# Tuning a nanobody against the RNA-binding protein KhpA

Target sequence, from bacterial KhpA: MYDYTELVSYIVRSIVSKPDDVTVMLVEGDRTNRVEVRLAAEDVGKVIGRGGRNIDAIRSVVRAAALKNHDRVMVEIV

Starting nanobody (VHH): QVQLQESGGGLVQAGGSLRLSCKASGIILEDYFITWYRQAPGKERELVALIFDDDDTYTVDSVKGRFTISRDNVQNTVYLEMNNLKPEDTAVYYCNAGRGESTRGYWGQGTQVTVSS

Co-folded model of the target and the binder:
Amino acid sequence: MYDYTELVSYIVRSIVSKPDDVTVMLVEGDRTNRVEVRLAAEDVGKVIGRGGRNIDAIRSVVRAAALKNHDRVMVEIV
Amino acid sequence: QVQLQESGGGLVQAGGSLRLSCKASGIILEDYFITWYRQAPGKERELVALIFDDDDTYTVDSVKGRFTISRDNVQNTVYLEMNNLKPEDTAVYYCNAGRGESTRGYWGQGTQVTVSS
């Protein structure tokens, strides 16, 4: 499977203040795989962004890669 | 000295409602984004909701439509209104205050929510 965790990790580490606290894991599901992002609580707002603008942008990039690879992938902050 | 204190937890039957409070002293919550997390026994802590300093909000999909986060700047308090509670919502709920370029965040000690079926 394409490594969505490396893609998401690069983006998230680029915008947070504690990049060493970022963990990104792929959790395979029945129909949809989840990319779970764990990070310092103080950084959650930066990754989500006002109006969800940042998390939506991350999801759009991942969705484009998922369509190319015929995957169903959802990015979730946990 | 900065302190966050959660309250409002308790035992409730499925379908019920609770309102959690996160009251701050030593900081002005208006300047912070406030996050609610929860942690069930044997599980990792997970994000529930957050509110930005301009009152924009975000809730995770598993609680969307059931939980609402809000802020009262006069009382220096953030709330989590929880409706239609399910046994899966059973956890200790924590608030966190974070801001901007600061690496320092503040945590409360948590309040237990138990939802019986």
């Amino acid at each position: 499977m394409y490594d969505y965790t490396e893609l998401v990790s690069y983006i998230v580490r680029s915008i947070v203040s504690k990049p060493d606290d970022v963990t990104v894991m792929l959790v395979e599901g029945d129909r949809t795989n989840r990319v779970e992002v764990r990070l310092a609580a103080e950084d959650v707002g930066k990754v989500i962004g006002r109006g969800g603008r940042n998390i939506d942008a991350i999801r759009s990039v991942v969705r484009a890669a998922a369509l190319k690879n015929h995957d169903r992938v959802m990015v979730e902050i946990v | 000295q900065v302190q966050l204190q959660e309250s409002g937890g308790g035992l409730v039957q499925a379908g019920g409602s609770l309102r959690l409070s996160c009251k701050a002293s030593g900081i002005i919550l208006e300047d912070y984004f406030i996050t609610w997390y929860r942690q069930a026994p044997g599980k990792e802590r997970e994000l529930v909701a957050l509110i930005f300093d301009d009152d924009d909000t975000y809730t995770v999909d598993s609680v969307k439509g059931r939980f609402t986060i809000s802020r009262d700047n006069v009382q220096n308090t953030v709330y989590l209104e929880m409706n239609n509670l399910k046994p899966e919502d059973t956890a200790v709920y924590y608030c966190n205050a974070g801001r901007g370029e600061s690496t320092r965040g503040y945590w409360g000690q948590g309040t237990q929510v138990t939802v019986s079926s």

The site on KhpA centred on a helical stretch from Ala41 to Ile48 and the following loop, Gly49 to Gly51. The nanobody's CDR1 loop set Phe33 against the helix, CDR2 covered target Ile48 through Gly51, and CDR3 reached target Lys18, Ala41, Glu42 and Lys46. The framework took part too, meeting target Arg38, Ala41, Val44, Ile77 and Val78.

Residues are numbered sequentially along each chain, not by an antibody scheme. Every structure and outcome here was computed rather than measured. Each trial was built on, and compared with, the best design so far.

## Trial 1: Phe33Tyr/Phe52Leu

Combining Phe33Tyr in CDR1 with Phe52Leu in CDR2 ranked far worse than the start. Binder Phe33 had rested against target Glu42 and Gly45, and Phe52 against target Gly45, Gly49 and Arg50. The variant could not be placed reliably on KhpA, and neither substitution could be singled out as the cause.

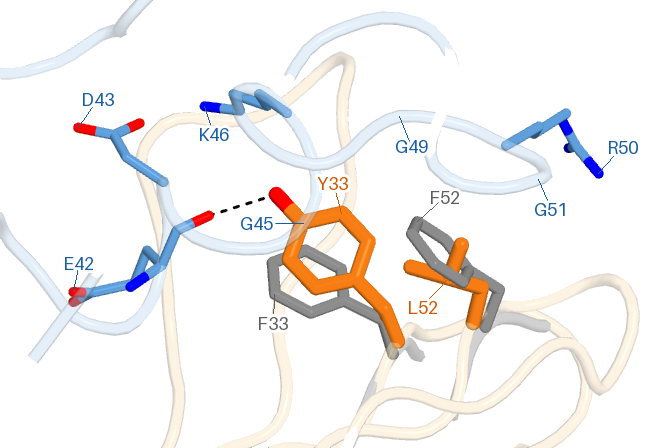
Phe33Tyr/Phe52Leu, with old side chains in gray, new ones in orange, and target residues including Glu42, Gly45, Gly49 and Arg50 in blue. These views use one predicted model apiece and draw its polar contacts as dashes; some don't hold up in repeat predictions, and the text doesn't count them.

## Trial 2: Phe52Ser

Phe52Ser also ranked far worse, again with no dependable binding arrangement. Target Gly45 and Gly49 have no side chains, leaving backbone exposed for a flat ring to lie against. Small, polar serine probably could not cover that surface.

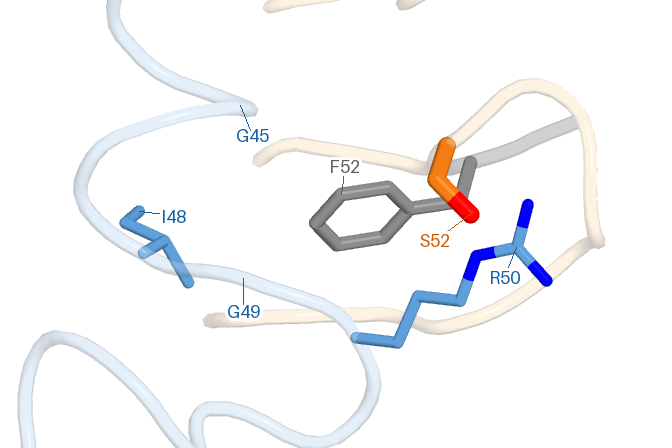
Phe52Ser beside target Gly45, Ile48, Gly49 and Arg50.

## Trial 3: Gly105Ser

Gly105Ser, in CDR3, ranked better and became the best design so far. Glycine had hydrogen-bonded to target Glu42 through its backbone. Serine both hydrogen-bonded to that glutamate and nestled against it. A hydroxyl is a natural partner for a carboxylate, and the snugger fit likely explains the gain.

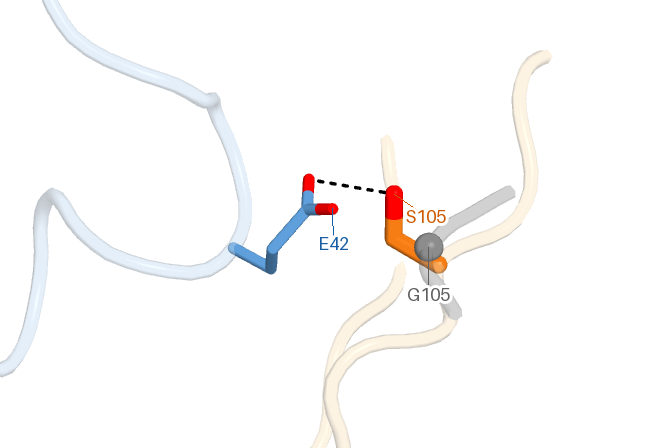
Gly105Ser with target Glu42.

## Trial 4: Asp56Ser

With Asp56Ser in CDR2, the design ranked about the same, so aspartate stayed. Both residues hydrogen-bonded to the backbone of target Gly51, suggesting that this contact did not need a negative charge.

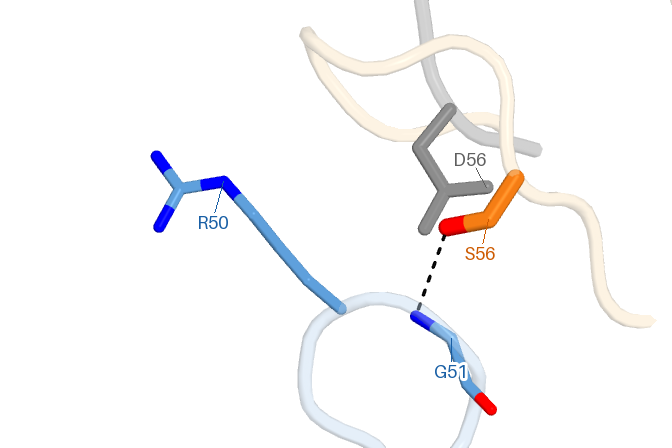
Asp56Ser near target Arg50 and Gly51.

## Trial 5: Glu101Asp

Glu101Asp left the ranking essentially unchanged and was not kept. Neither residue at this CDR3 position made lasting contact with KhpA, so shortening the side chain while preserving its charge presumably disturbed little.

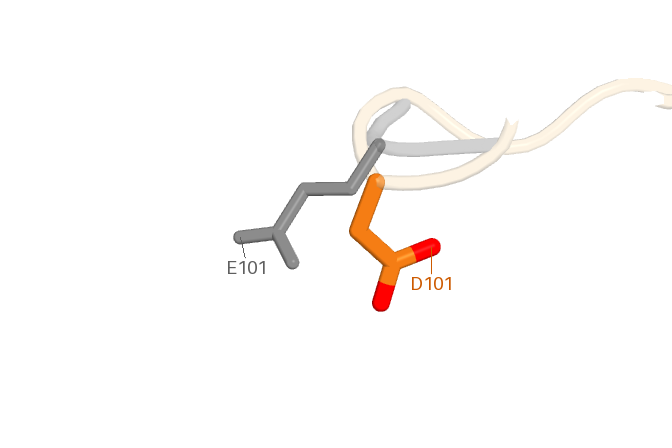
Glu101Asp, with no target residue close enough to be drawn.

## Trial 6: Asn96Gly/Ser105Asp

The CDR3 pair Asn96Gly/Ser105Asp ranked far worse. Binder Asn96 had touched target Ala41, while Ser105 had bonded to target Glu42. The variant gave no trustworthy pose to inspect. Removing one side chain and putting an acid beside the target's glutamate could both have hurt.

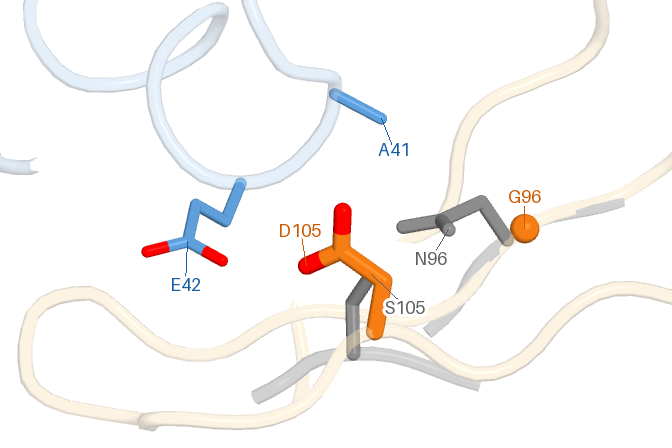
Asn96Gly/Ser105Asp with target Ala41 and Glu42.

## Trial 7: Gly100Leu

Gly100Leu, also in CDR3, ranked better and was carried forward alongside Ser105. In the preceding best design, glycine had only grazed target Lys46, whereas leucine lay against both Gly45 and Lys46. Lysine's long hydrocarbon stem can make a good surface for a nonpolar side chain.

Elsewhere, binder Phe52 reached target Ile48, binder Ser102 made a backbone hydrogen bond to Lys46, and binder Thr103 met Ser17. Leucine may have filled a gap and helped the whole loop settle.

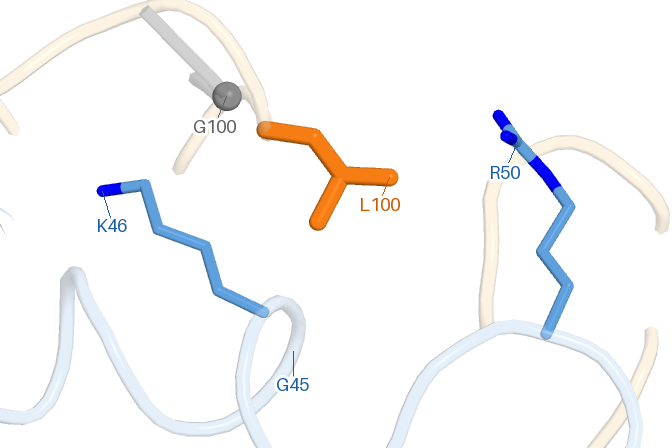
Gly100Leu among target Gly45, Lys46 and Arg50.

## Trial 8: Leu50Trp/Asp54Phe

Two new aromatics in CDR2, Leu50Trp/Asp54Phe, made the design rank far worse. Tryptophan preserved leucine's contact with target Ile48, but Phe54 found no stable partner, giving up aspartate's salt bridge and close contact with target Arg50.

Although binder Asp56 gained contact with target Gly51, binder Phe33, Leu47 and Tyr58 parted from target Glu42, Ile77 and Ile48, respectively. The bulky tryptophan may have wedged the surfaces apart, but its effect could not be separated from the lost charge.

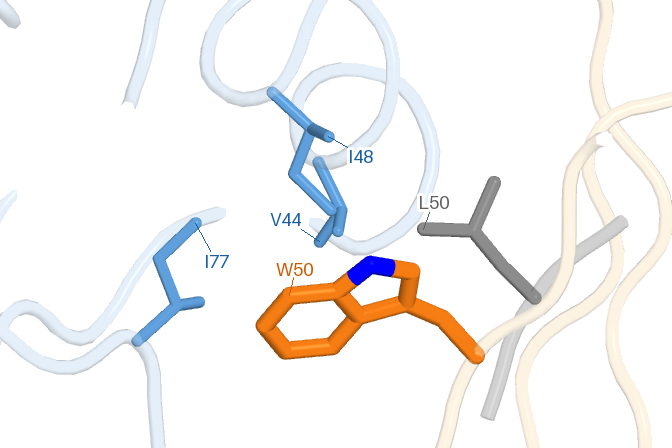
Leu50Trp beside target Val44, Ile48 and Ile77.

## Trial 9: Phe33Tyr/Asp56Ser

Phe33Tyr/Asp56Ser ranked about level with the best design so far and was set aside. Tyrosine stayed against target Gly45 and traded the ring's contact with Glu42 for hydrogen bonds to the backbones of both residues. Ser56 preserved the bond to target Gly51. Meanwhile, target Arg50 gained contact with binder Leu100 and lost its salt bridge to binder Asp54, so gains and losses may have cancelled.

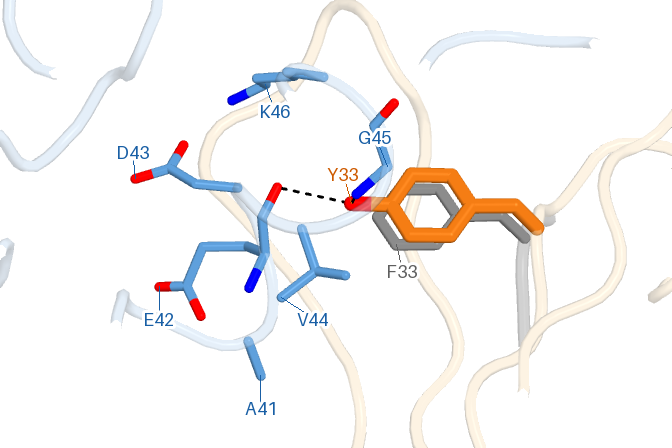
Phe33Tyr along target Ala41 to Lys46.

## Trial 10: Phe52Gly

Phe52Gly ranked worse. The ring had spanned target Gly45, Ile48, Gly49 and Arg50, and glycine held on to none of them. Binder Phe33 also lost target Glu42, and binder Asp54 lost its salt bridge to Arg50. Together with Phe52Ser, this suggested that the ring both covered the target and supported nearby contacts.

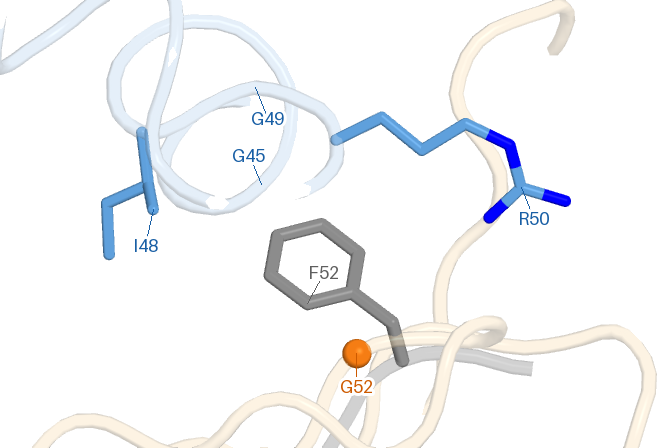
Phe52Gly with target Gly45, Ile48, Gly49 and Arg50.

## Trial 11: Ser105Asp

Tried alone, Ser105Asp ranked worse. Aspartate still touched target Glu42, but serine's hydrogen bond gave way to a close approach of negative charges, and binder Thr103 slipped off target Ser17. Repulsion is the likely cause, and it may have contributed in trial 6 as well.

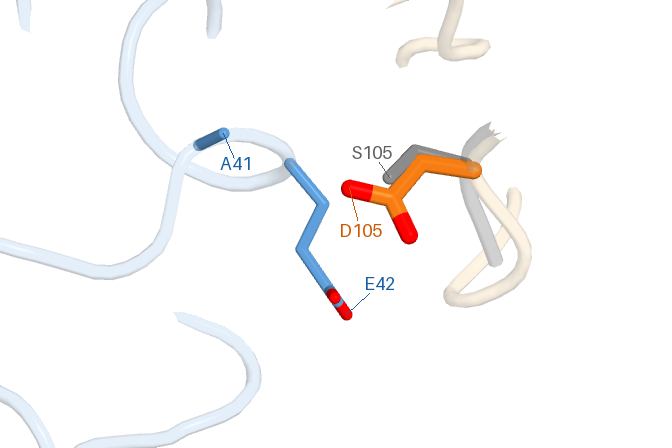
Ser105Asp next to target Ala41 and Glu42.

## Trial 12: Phe33Tyr

The design with only Phe33Tyr added ranked worse. The ring remained on target Gly45, while its snug contact with Glu42 became a hydrogen bond to that residue's backbone. A hydroxyl must shed water to enter an interface, and the new bond may not have repaid that cost. The contacts do not clearly explain why the pairing with Asp56Ser held level.

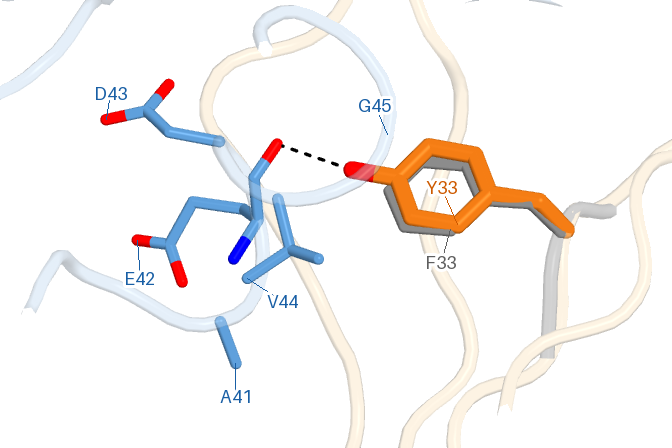
Phe33Tyr beside target Ala41 to Gly45.

## Trial 13: Ser105Lys

Ser105Lys ranked far worse, leaving the nanobody's position on KhpA uncertain. A positive charge might seem ideal opposite target Glu42, but lysine is much longer than the serine that had bonded there. It probably lacked the room to exploit its charge.

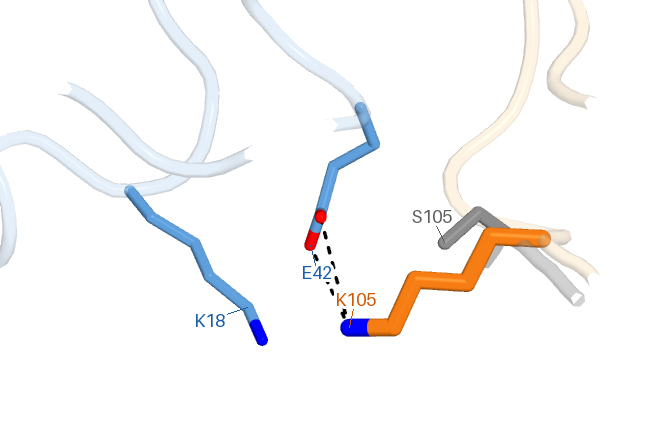
Ser105Lys with target Lys18 and Glu42.

## Trial 14: Phe33Tyr/Ile34Val

Changing adjacent CDR1 residues, Phe33Tyr/Ile34Val, gave a design that ranked worse. This time tyrosine kept contact with target Glu42 and Gly45 while bonding to the Glu42 backbone. Binder position 34 had no persistent target contact before or after. The contacts alone do not explain the decline, though a cost for burying the hydroxyl would fit.

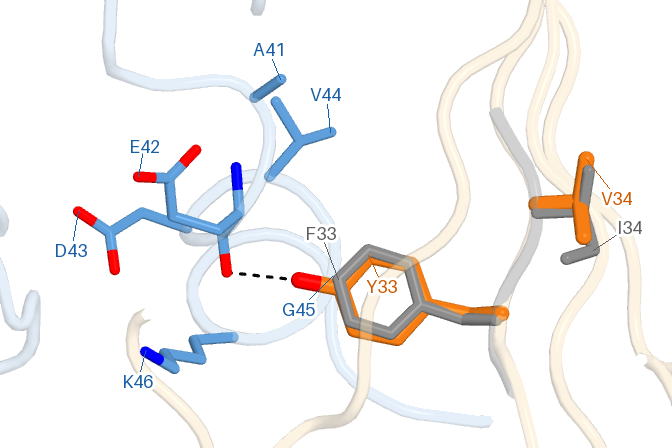
Phe33Tyr/Ile34Val near target Ala41 to Lys46.

## Trial 15: Asp55Gly/Asp56Thr

Asp55Gly/Asp56Thr ranked better, and both CDR2 substitutions joined Leu100 and Ser105. Position 55 did not engage KhpA consistently in either form. Threonine kept the hydrogen bond to the target's Gly51 backbone and also fitted closely against that residue.

Binder Leu100 reached target Arg50, although Asp54 lost its salt bridge there. Target Glu42 also lost its contact with binder Phe33 and its hydrogen bond with Ser105. Threonine's extra contact or glycine's backbone freedom may have outweighed these losses, but the trial isolated neither.

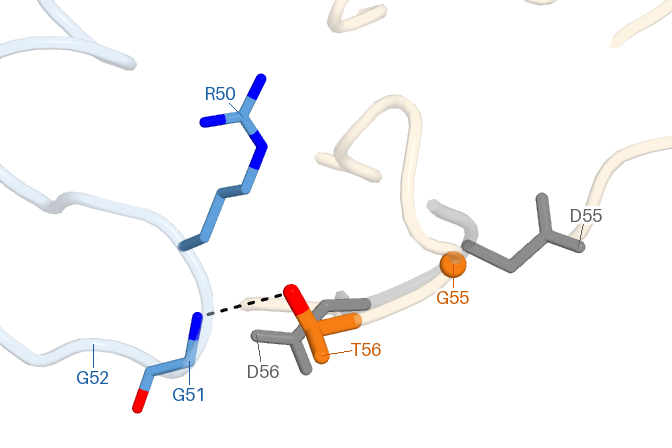
Asp55Gly/Asp56Thr with target Arg50, Gly51 and Gly52.

## Trial 16: Gly98Ala

Gly98Ala in CDR3 ranked better and was retained. Glycine had lacked a stable target contact, whereas alanine's methyl group met target Glu42. That glutamate also regained its contact with binder Phe33 and its hydrogen bond with binder Ser105. Leu100 exchanged its close fit against target Lys46 for a backbone hydrogen bond to it. One added methyl appears to have steadied the surroundings of Glu42.

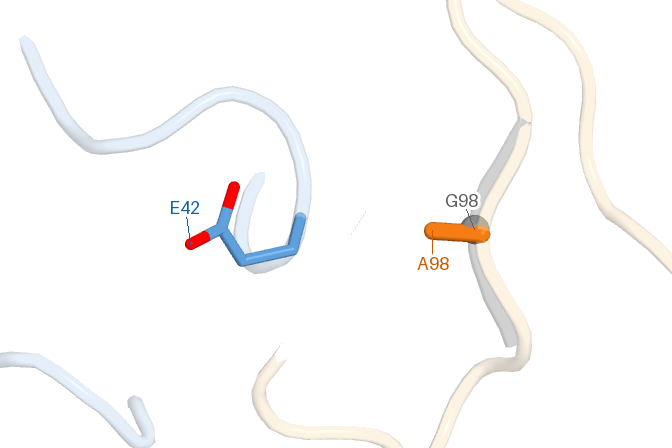
Gly98Ala beside target Glu42.

## Trial 17: Phe33Tyr/Phe52Tyr

Adding a hydroxyl to both rings, Phe33Tyr/Phe52Tyr, ranked worse. Tyr33 hydrogen-bonded to the target backbone at Ala41, Glu42 and Gly45, and Tyr52 did so at Gly45 and Gly49. However, the rings no longer lay against target Glu42 and Ile48, respectively, and binder Thr56 let go of target Gly51.

Binder Asp54 recovered its salt bridge to target Arg50, and Leu100 went back to leaning on target Lys46 instead of bonding to it. The added polar contacts apparently did not compensate for the altered fit.

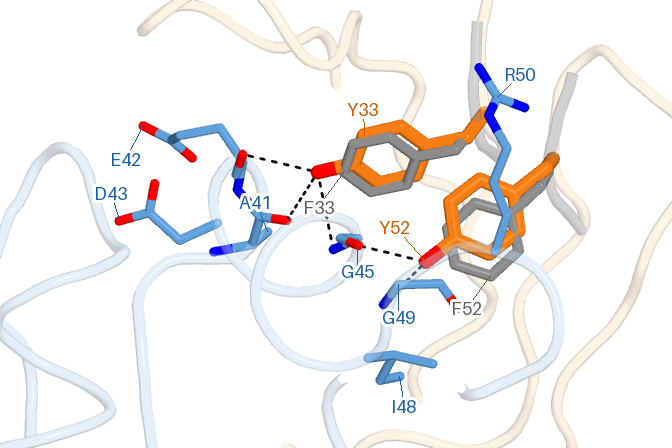
Phe33Tyr/Phe52Tyr with target residues including Ala41, Glu42, Gly45, Ile48 and Gly49.

## Trial 18: Asp53Glu/Thr56Asn

With Asp53Glu/Thr56Asn in CDR2, the design ranked worse. Glutamate maintained the salt bridge to target Arg50, and binder Asp54 regained its own. Asparagine still bonded to the backbone of target Gly51 but lacked threonine's close fit. The longer side chains may have suited this loop less well, though the contacts give no clear explanation.

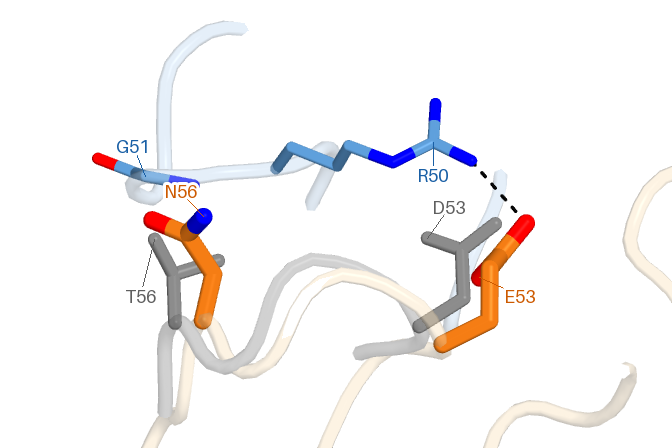
Asp53Glu/Thr56Asn near target Arg50 and Gly51.

## Trial 19: Leu29Phe/Thr56Ser

Leu29Phe/Thr56Ser ranked better, and both were kept. Position 29, in CDR1, made no sustained target contact as either residue. Serine retained the hydrogen bond to the target's Gly51 backbone without threonine's close fit, so that fit was evidently dispensable here. The contacts do not explain the gain. Phe29 might have helped shape CDR1, but it was never tried alone.

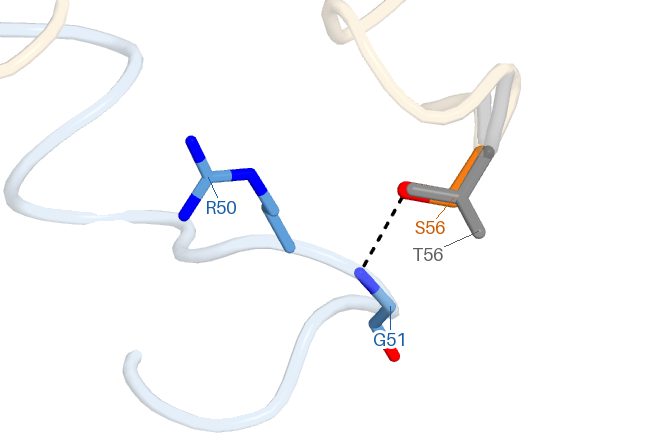
Thr56Ser beside target Arg50 and Gly51.

## The best design overall

Trial 19 produced the final sequence: QVQLQESGGGLVQAGGSLRLSCKASGIIFEDYFITWYRQAPGKERELVALIFDDGSTYTVDSVKGRFTISRDNVQNTVYLEMNNLKPEDTAVYYCNAARLESTRSYWGQGTQVTVSS

It carried Leu29Phe/Asp55Gly/Asp56Ser/Gly98Ala/Gly100Leu/Gly105Ser and ranked far better than the start, with a confidently predicted interface. That model also showed binder Tyr58 hydrogen-bonding to target Arg59, and binder Asp61 close to the like-charged target Glu76.

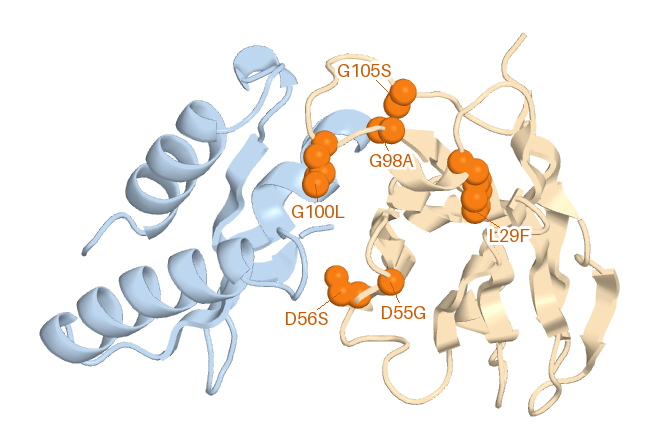
The final complex, with the target in pale blue, the binder in pale orange, and side chains that differ from the start as orange spheres.

## What KhpA wants from a binder

The predictions favor phenylalanine at binder positions 33 and 52, covering the glycine-rich surface around target Gly45 and Gly49. Around the helix, they favor side chains in place of three CDR3 glycines: a small alanine at 98 and a hydrogen-bonding serine at 105 for target Glu42, and a nonpolar leucine at 100 beside target Gly45, Lys46 and Arg50.

At the target's loop, the favored designs kept binder Asp53 paired with Arg50 and a small polar residue at 56 bonded to the Gly51 backbone. The salt bridge from binder Asp54 appeared dispensable. Binder Leu47, Leu50 and Tyr58 covered the hydrophobic patch around target Val44, Ile48 and Ile77. Binder Tyr37, Asn96 and Trp107 surrounded target Ala41, and binder Glu44 paired with target Arg38. None of these supporting positions was varied alone.

The predictions argue against shrinking Phe52, placing an acid or a long lysine at 105, or introducing bulky aromatics at 50 and 54 together. They also give no reason to turn Phe33 into tyrosine: no design carrying it ranked better, even when it added hydrogen bonds.